# Designing a minibinder for a phage connector protein

A phenylalanine, flanked by polar side chains, marks the binding site on the target, a phage gp6-like head-tail connector protein from Acinetobacter. An 88-residue minibinder faces it with helices 1, 3 and 5.

Target: MSEELVTLESAKFQLRVLHNREDAHIRLLIKAALKHIENFLDKPLVDVCVDGVLPEDLQYAALLIIGDLHNNRESQVVGTIMTTNKTLENLMMPYRKMGI

Starting binder: SLREVMAKMREYIRLIRKGIDPKRAEQLFNEITEYIKNSPDLQRGFIAMLINSVKSKERLINALTLLVPHLSEDNREGLKEYIKRLKQ

Here is the predicted structure of the unmutated complex.
């Protein structure tokens, strides 16, 4: 409960989903988005949190990934989108080199 | 720039979460809303950040309500509906 870095409700608002029929799927998308960011940073997301809140740049990055995943159900297509998305990289890159 | 507005959003949300420094919060709110007024995607992002970060239901409702008139038509209607559900 206290460690929900991207809430179901925030993701549903991002996706413009007003019903509950996709809740389980959207929770999987949230997990996938956070894992993608964590892999990009090469460190646990808790290491960049402040007061249990993921920095807003990374929240937005997660929401962009969730949106892309929701529009596309193929992981291969998602991987291609992530590779070419300059906005997503700009949001995440500052947190990748923290500590240098 | 996107980095600058994200930093302003972060500080604004921090002030709202703690319920402190209302004059500074108002200044940041005005700067943020001016920047995002023509970007429906950033508007939705800001709303989502508030939902994720402001745990006090009362403070969340207040912050979201202030934001409504600064949104594009689609986002405005969506947020009004969300606020209505939040009050139930």
């Amino acid at each position: 409960m206290s460690e929900e870095l991207v809430t179901l409700e925030s993701a549903k608002f991002q996706l413009r989903v007003l019903h509950n029929r996709e809740d389980a799927h959207i929770r999987l998308l949230i997990k996938a988005a956070l894992k993608h960011i964590e892999n990009f940073l090469d460190k646990p997301l808790v290491d960049v949190c402040v007061d249990g809140v993921l920095p807003e740049d990374l929240q937005y990055a997660a929401l962009l990934i969730i949106g892309d995943l929701h529009n596309n159900r193929e992981s291969q297509v998602v991987g291609t989108i992530m590779t070419t998305n300059k906005t997503l990289e700009n949001l995440m890159m500052p947190y990748r080199k923290m500590g240098i | 720039s996107l980095r600058e507005v994200m930093a302003k959003m972060r500080e604004y949300i921090r002030l709202i979460r703690k319920g402190i420094d209302p004059k500074r919060a108002e200044q940041l709110f005005n700067e943020i809303t001016e920047y995002i007024k023509n970007s429906p995607d950033l508007q939705r992002g800001f709303i989502a950040m508030l939902i994720n970060s402001v745990k006090s239901k009362e403070r969340l409702i207040n912050a979201l309500t202030l934001l409504v008139p600064h949104l594009s038509e689609d986002n405005r209607e969506g947020l009004k509906e969300y606020i209505k559900r939040l009050k139930q």

All structures and outcomes here come from computation, not laboratory measurement. Mutations are always in the binder, and each mutant is compared with the reference, the best design so far. Mutations carry forward only when a mutant becomes the reference.

## Helix 3 and its neighbours

What does R10N/I47W/N52S/L79Y do? Binder Arg10 forms salt bridges with target Glu56 and Asp57, Ile47 and Leu79 touch target Phe13, and Asn52 hydrogen-bonds to target Thr7, Ser10 and Gln59.

Result: The mutant ranks far worse, with no reliable binding pose. Lost polar contacts or crowding around Phe13 could be responsible.

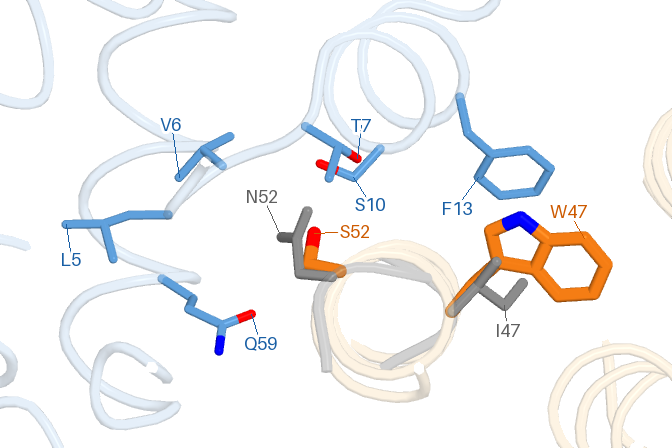
N52S/I47W overlaid on the reference pose near target Thr7, Ser10, Phe13 and Gln59, with old side chains gray, new ones orange and target residues blue. Here and below, any dashes link polar atoms that lie close in one sampled model; the text follows the consensus of the predictions, so the two can differ.

How does M49Y/N52F/L79V/Y82F fare? Besides Asn52 and Leu79, it replaces Met49, which rests on target Glu56 and Tyr60, and Tyr82, which grazes target Glu9.

Result: Predicted binding is greatly reduced, and the binder's placement is uncertain. Phenylalanine cannot supply Asn52's side-chain hydrogen bonds, one possible cause among several.

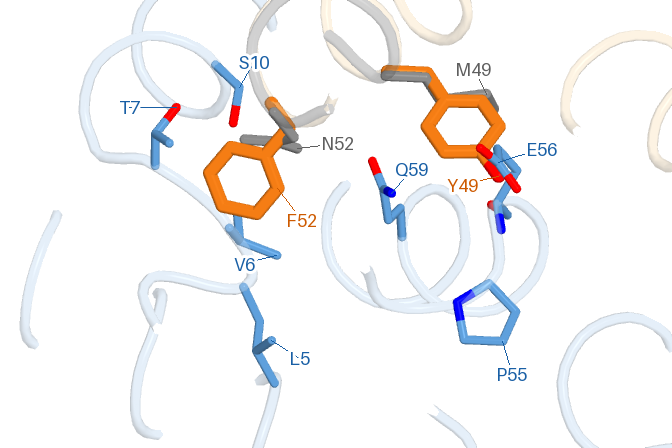
N52F/M49Y overlaid on the reference pose near target Thr7, Ser10, Glu56 and Gln59.

What follows from I47V/A48S, where Ile47 meets target Phe13 and Ala48 sits against target Ser10 and Leu63?

Result: The pair is predicted to be helpful, and this mutant becomes the reference. Both positions keep their packing, while Ser48 adds hydrogen bonds to the target backbone at Ser10 and Gln14. Binder Ile51 and Asn52 also gain contacts, suggesting a better-seated helix, though neither mutation is tested alone.

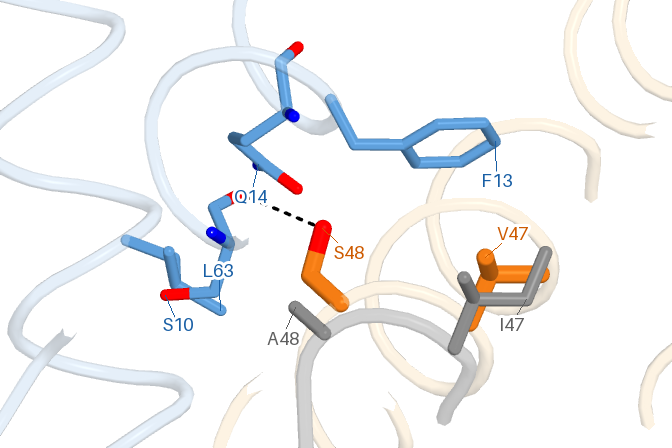
A48S/I47V beside target Ser10, Phe13, Gln14 and Leu63.

Binder Arg44 touches target Phe13 and Gln14 and lies near the like-charged target Arg16. What does R44Q do?

Result: Predicted binding is essentially unchanged. Gln44 hydrogen-bonds to Arg16 and the Phe13 backbone but gives up Gln14, perhaps offsetting any relief from repulsion.

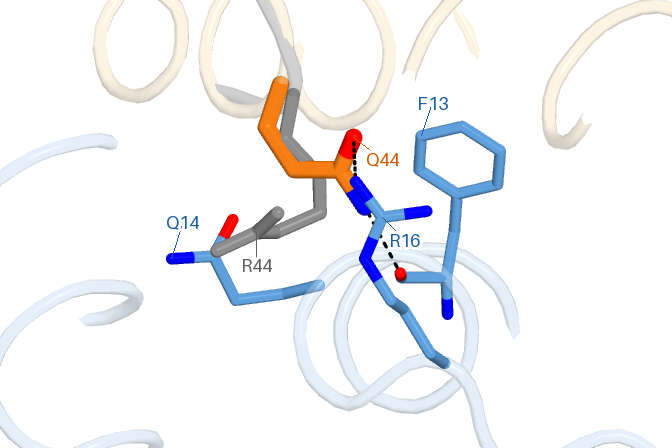
R44Q with target Phe13, Gln14 and Arg16.

What about M6Q/L79W? In helix 1, Met6 lies against target Asp57, Tyr60 and Leu91, while Leu79 in helix 5 meets target Phe13.

Result: The mutant is predicted to bind far worse, and no dependable pose emerges. Glutamine may suit the largely nonpolar patch poorly, or tryptophan may be too bulky.

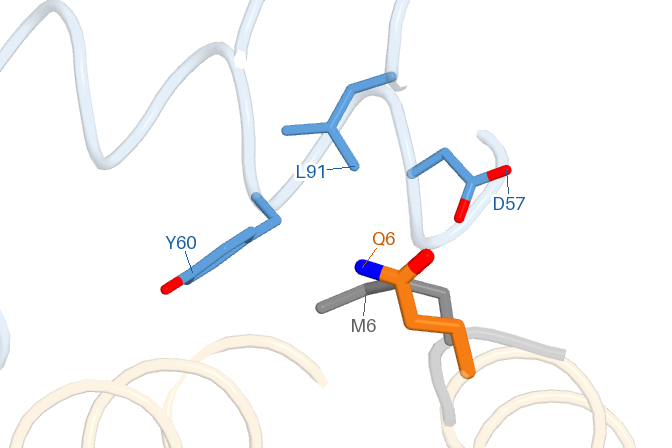
M6Q with target Asp57, Tyr60 and Leu91.

How does M49A fare, shortening the side chain that spans target Glu56 and Tyr60?

Result: It is predicted to be harmful. Ala49 only brushes target Glu56 and Gln59, and binder Ser48, Ile51 and Asn52 lose contacts. A larger nonpolar side chain probably helps seat helix 3.

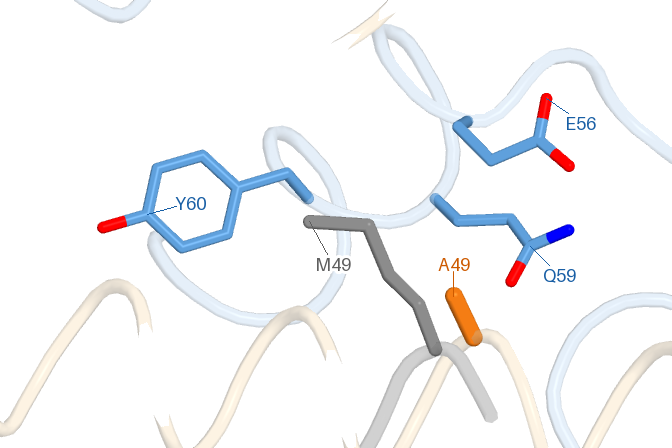
M49A with target Glu56, Gln59 and Tyr60.

## Around target Phe13 and Arg16

Gly78, in binder helix 5, scarcely reaches target Phe13. What does G78L do?

Result: Predicted binding is improved, making this the reference. Leu78 packs against target Phe13, Arg16 and Leu18, and binder Glu81 and Arg85 gain contacts with Leu18. Leucine likely covers nonpolar surface that glycine leaves open, and may also steady the helix.

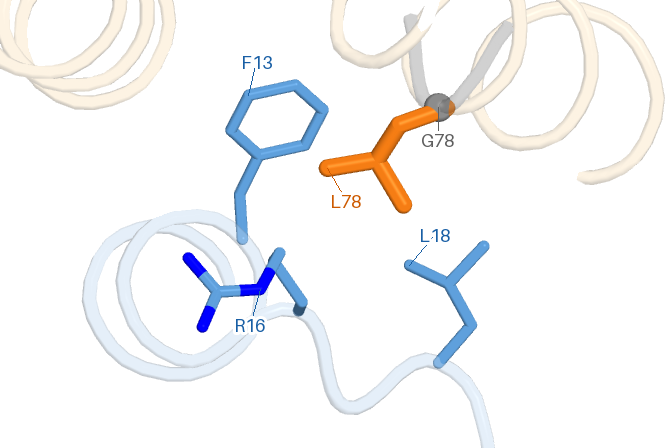
G78L with target Phe13, Arg16 and Leu18.

What happens with L2F/V47G/E81N/Y82G? Leu2 touches target Leu91, Val47 and Tyr82 touch target Phe13, and Glu81 touches target Leu18.

Result: The mutant ranks worse. Phe2 additionally reaches target Tyr60 and Thr87, and Asn81 retains Leu18, but neither glycine packs against Phe13. Uncovering that ring and loosening the helices plausibly outweigh the gains.

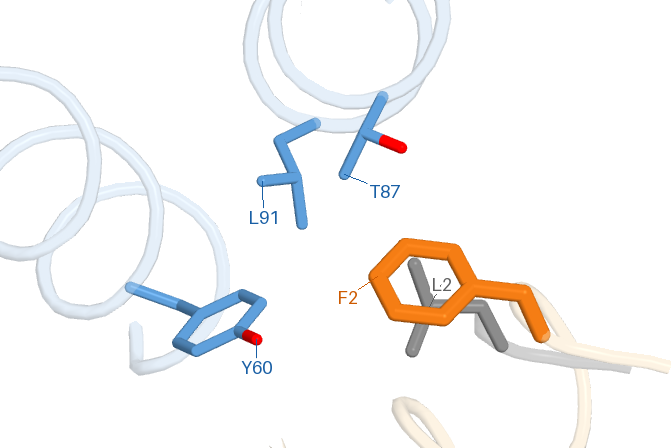
L2F with target Tyr60, Thr87 and Leu91.

How does R44Q/K80E compare? Arg44 contacts target Phe13, Gln14 and Arg16, whereas Lys80 has no lasting target contact.

Result: The pair is predicted to be harmless, without a gain. Gln44 hydrogen-bonds to Arg16 and the Gln14 backbone, apparently an even trade, and Glu80 finds no steady partner.

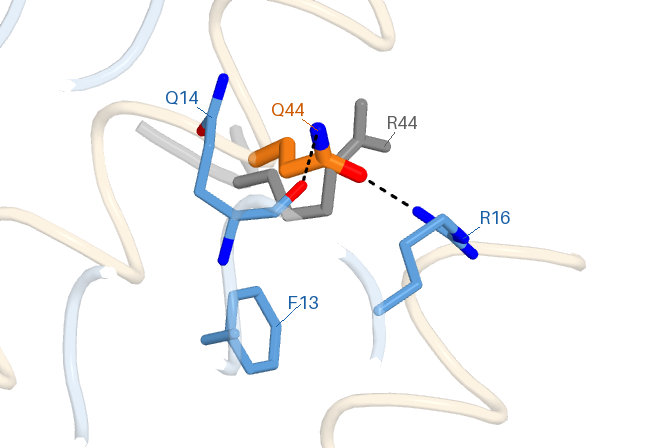
R44Q beside target Phe13, Gln14 and Arg16.

Binder Ser48 bonds to the target backbone at Ser10 and Gln14 and touches target Leu63. What does S48P do?

Result: It is predicted to destabilize the complex. Pro48 packs against target Ser10, Phe13 and Leu63 but cannot donate hydrogen bonds, and binder Arg44 loses its bond to Gln14. Proline probably distorts helix 3.

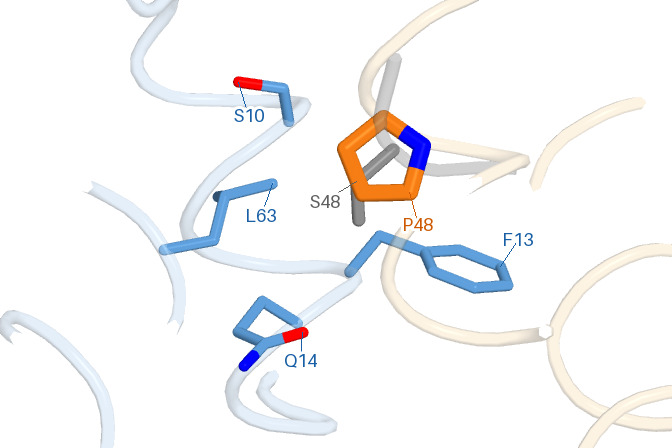
S48P with target Ser10, Phe13, Gln14 and Leu63.

## The acidic patch and the central helix

What comes of R10G/R17S/M49L/I51V? Arg10 pairs with target Glu56 and Asp57, and Arg17 skims target Asp51 and Val53. Met49 covers target Glu56, Gln59 and Tyr60, while Ile51 meets target Glu9, Ser10 and Phe13.

Result: The mutant ranks about the same. Gly10 and Ser17 make little or no contact, but Leu49 retains Glu56 and Gln59, and Val51 retains Glu9 and Ser10. Binder Arg14 now pairs with Glu56, possibly standing in for Arg10.

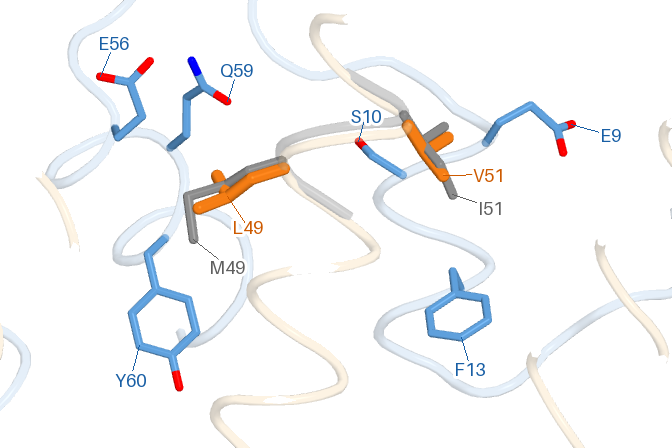
M49L/I51V with target Glu9, Ser10, Phe13, Glu56, Gln59 and Tyr60.

What does R44Q/V47I do, given that both original residues touch target Phe13 and Arg44 adjoins target Arg16?

Result: Predicted binding holds level. Gln44 again bonds to Arg16, and Ile47 keeps the Phe13 contact, suggesting that either branched side chain fits position 47.

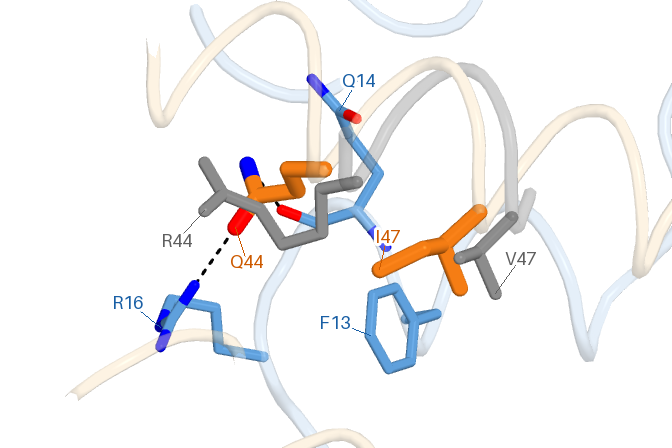
R44Q/V47I with target Phe13, Gln14 and Arg16.

And R3H/M49W/N52L/L79K? Arg3 bonds to the backbone of target Asn90, Met49 and Asn52 both contact target Gln59 and its surroundings, and Leu79 meets target Phe13.

Result: The combination is predicted to be very harmful, leaving no trustworthy pose. Losing Asn52's hydrogen bonds, crowding position 49 and placing charge beside Phe13 are all possible causes.

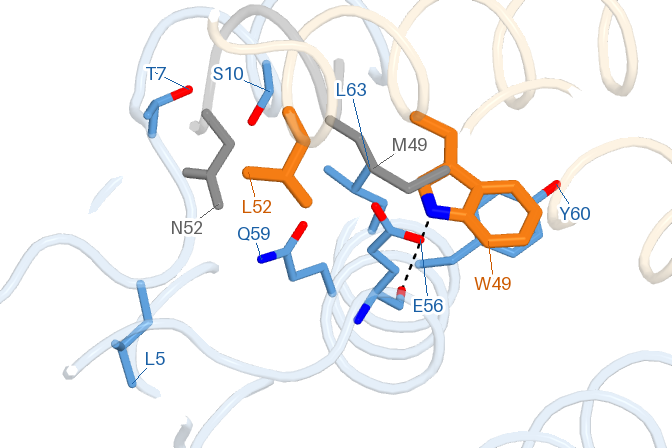
N52L/M49W with target Thr7, Ser10, Glu56, Gln59 and Tyr60.

Binder Arg10 forms salt bridges with target Glu56 and Asp57 and hydrogen-bonds to target Tyr95. How does R10K fare?

Result: It is predicted to be harmless, ranking level with the reference. Lys10 keeps only the packing against Glu56, so arginine's polar contacts appear dispensable.

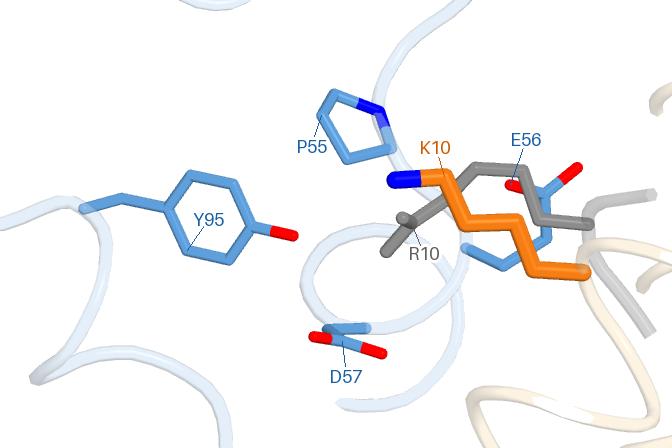
R10K with target Glu56, Asp57 and Tyr95.

## The flanking helices and the Leu18 loop

What happens when R10H/L78F replaces that same arginine and the leucine covering target Phe13, Arg16 and Leu18?

Result: Predicted binding is about unchanged. His10 hydrogen-bonds to target Glu56, and Phe78 keeps leucine's partners, while binder Glu81 and Arg85 lose contacts with Leu18. Position 78 seems to accept either large nonpolar residue.

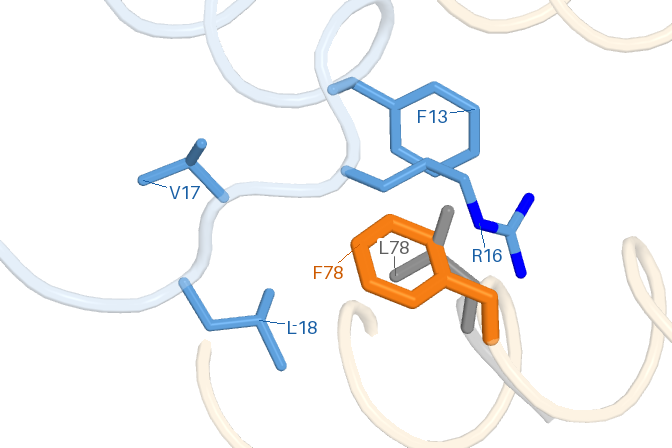
L78F with target Phe13, Arg16, Val17 and Leu18.

How does R3V/R10I/L79Y/R85K compare? The original residues contact target Asn90, the Glu56–Asp57 pair, Phe13 and Leu18, respectively.

Result: The mutant is predicted to bind much worse. Ile10 and Tyr79 still touch Glu56 and Phe13, but Val3 hardly reaches Asn90 and Lys85 loses steady contact. Binder Arg44, Val47 and Ser48 also lose contacts. Tyrosine may displace helix 3, though its effect is not isolated.

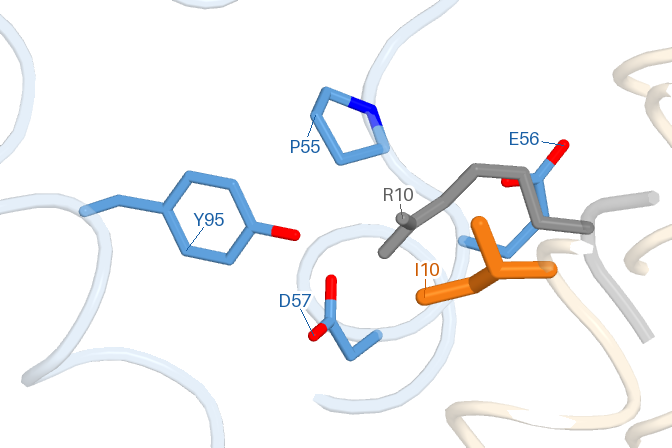
R10I with target Glu56, Asp57 and Tyr95.

What does A7P/S39M/R44Q/S48A do? Ala7 in helix 1 and Ser39 in a loop lack steady target contacts, Arg44 adjoins target Arg16, and Ser48 bonds to the target backbone.

Result: Together they are predicted to stabilize the complex, and the mutant becomes the reference. Gln44 bonds to target Arg16 and the Gln14 backbone, Ala48 touches target Leu63, and Pro7 and Met39 find no steady partners. The contacts do not explain the gain, since R44Q alone is neutral in an earlier reference and alanine gives up serine's hydrogen bonds.

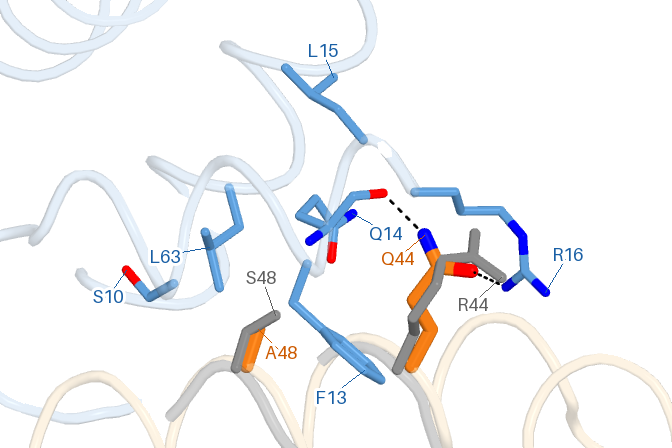
R44Q/S48A with target Ser10, Phe13, Gln14, Arg16 and Leu63.

What follows from Q44L/G45L/Y82H/R85F? Gln44 bonds to target Gln14 and Arg16, and Gly45 lightly touches target Gln14, Tyr60 and Leu63. Tyr82 meets target Phe13, and Arg85 bonds to the backbone of target Leu18.

Result: Predicted binding is sharply reduced, and the binder cannot be placed reliably. Leucine may not fit at position 45, and the lost hydrogen-bonding groups may also matter.

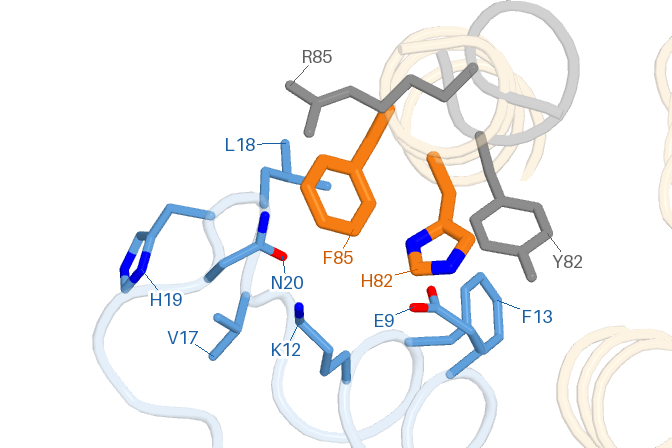
R85F/Y82H with target Glu9, Lys12, Phe13 and Leu18.

## The whole interface

The best design carries A7P/S39M/R44Q/I47V/G78L. It ranks far better than the start and has a confidently predicted interface.

Final binder: SLREVMPKMREYIRLIRKGIDPKRAEQLFNEITEYIKNMPDLQQGFVAMLINSVKSKERLINALTLLVPHLSEDNRELLKEYIKRLKQ

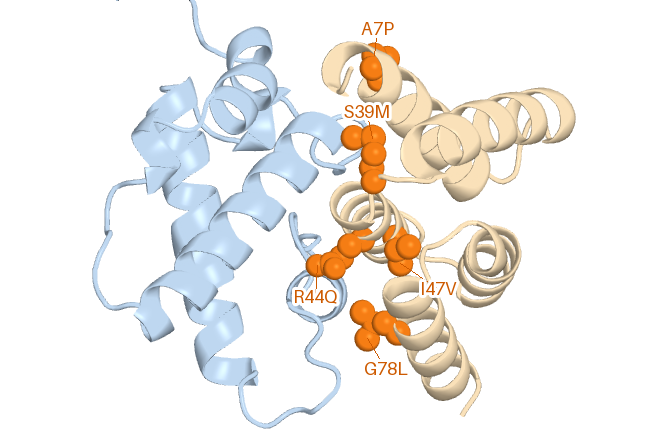
The final complex, with the target pale blue, the binder pale orange and side chains that differ from the start as orange spheres.

The predictions favor nonpolar cover over target Phe13 and Leu18. The clearest gain comes from leucine at binder position 78, where phenylalanine also appears acceptable. Valine or isoleucine at 47, Leu79 and Tyr82 help surround the target's ring.

Along binder helix 3, they favor glutamine or arginine at 44, a small alanine or serine at 48, methionine or leucine at 49, and Asn52 for hydrogen bonds to target Thr7, Ser10 and Gln59. Binder position 10 tolerates several side chains, even at the cost of its salt bridges.

They argue against proline at 48 and alanine at 49. Every mutant that replaces binder Asn52 or Leu79 ranks far worse, so both are best kept, although neither is ever changed alone.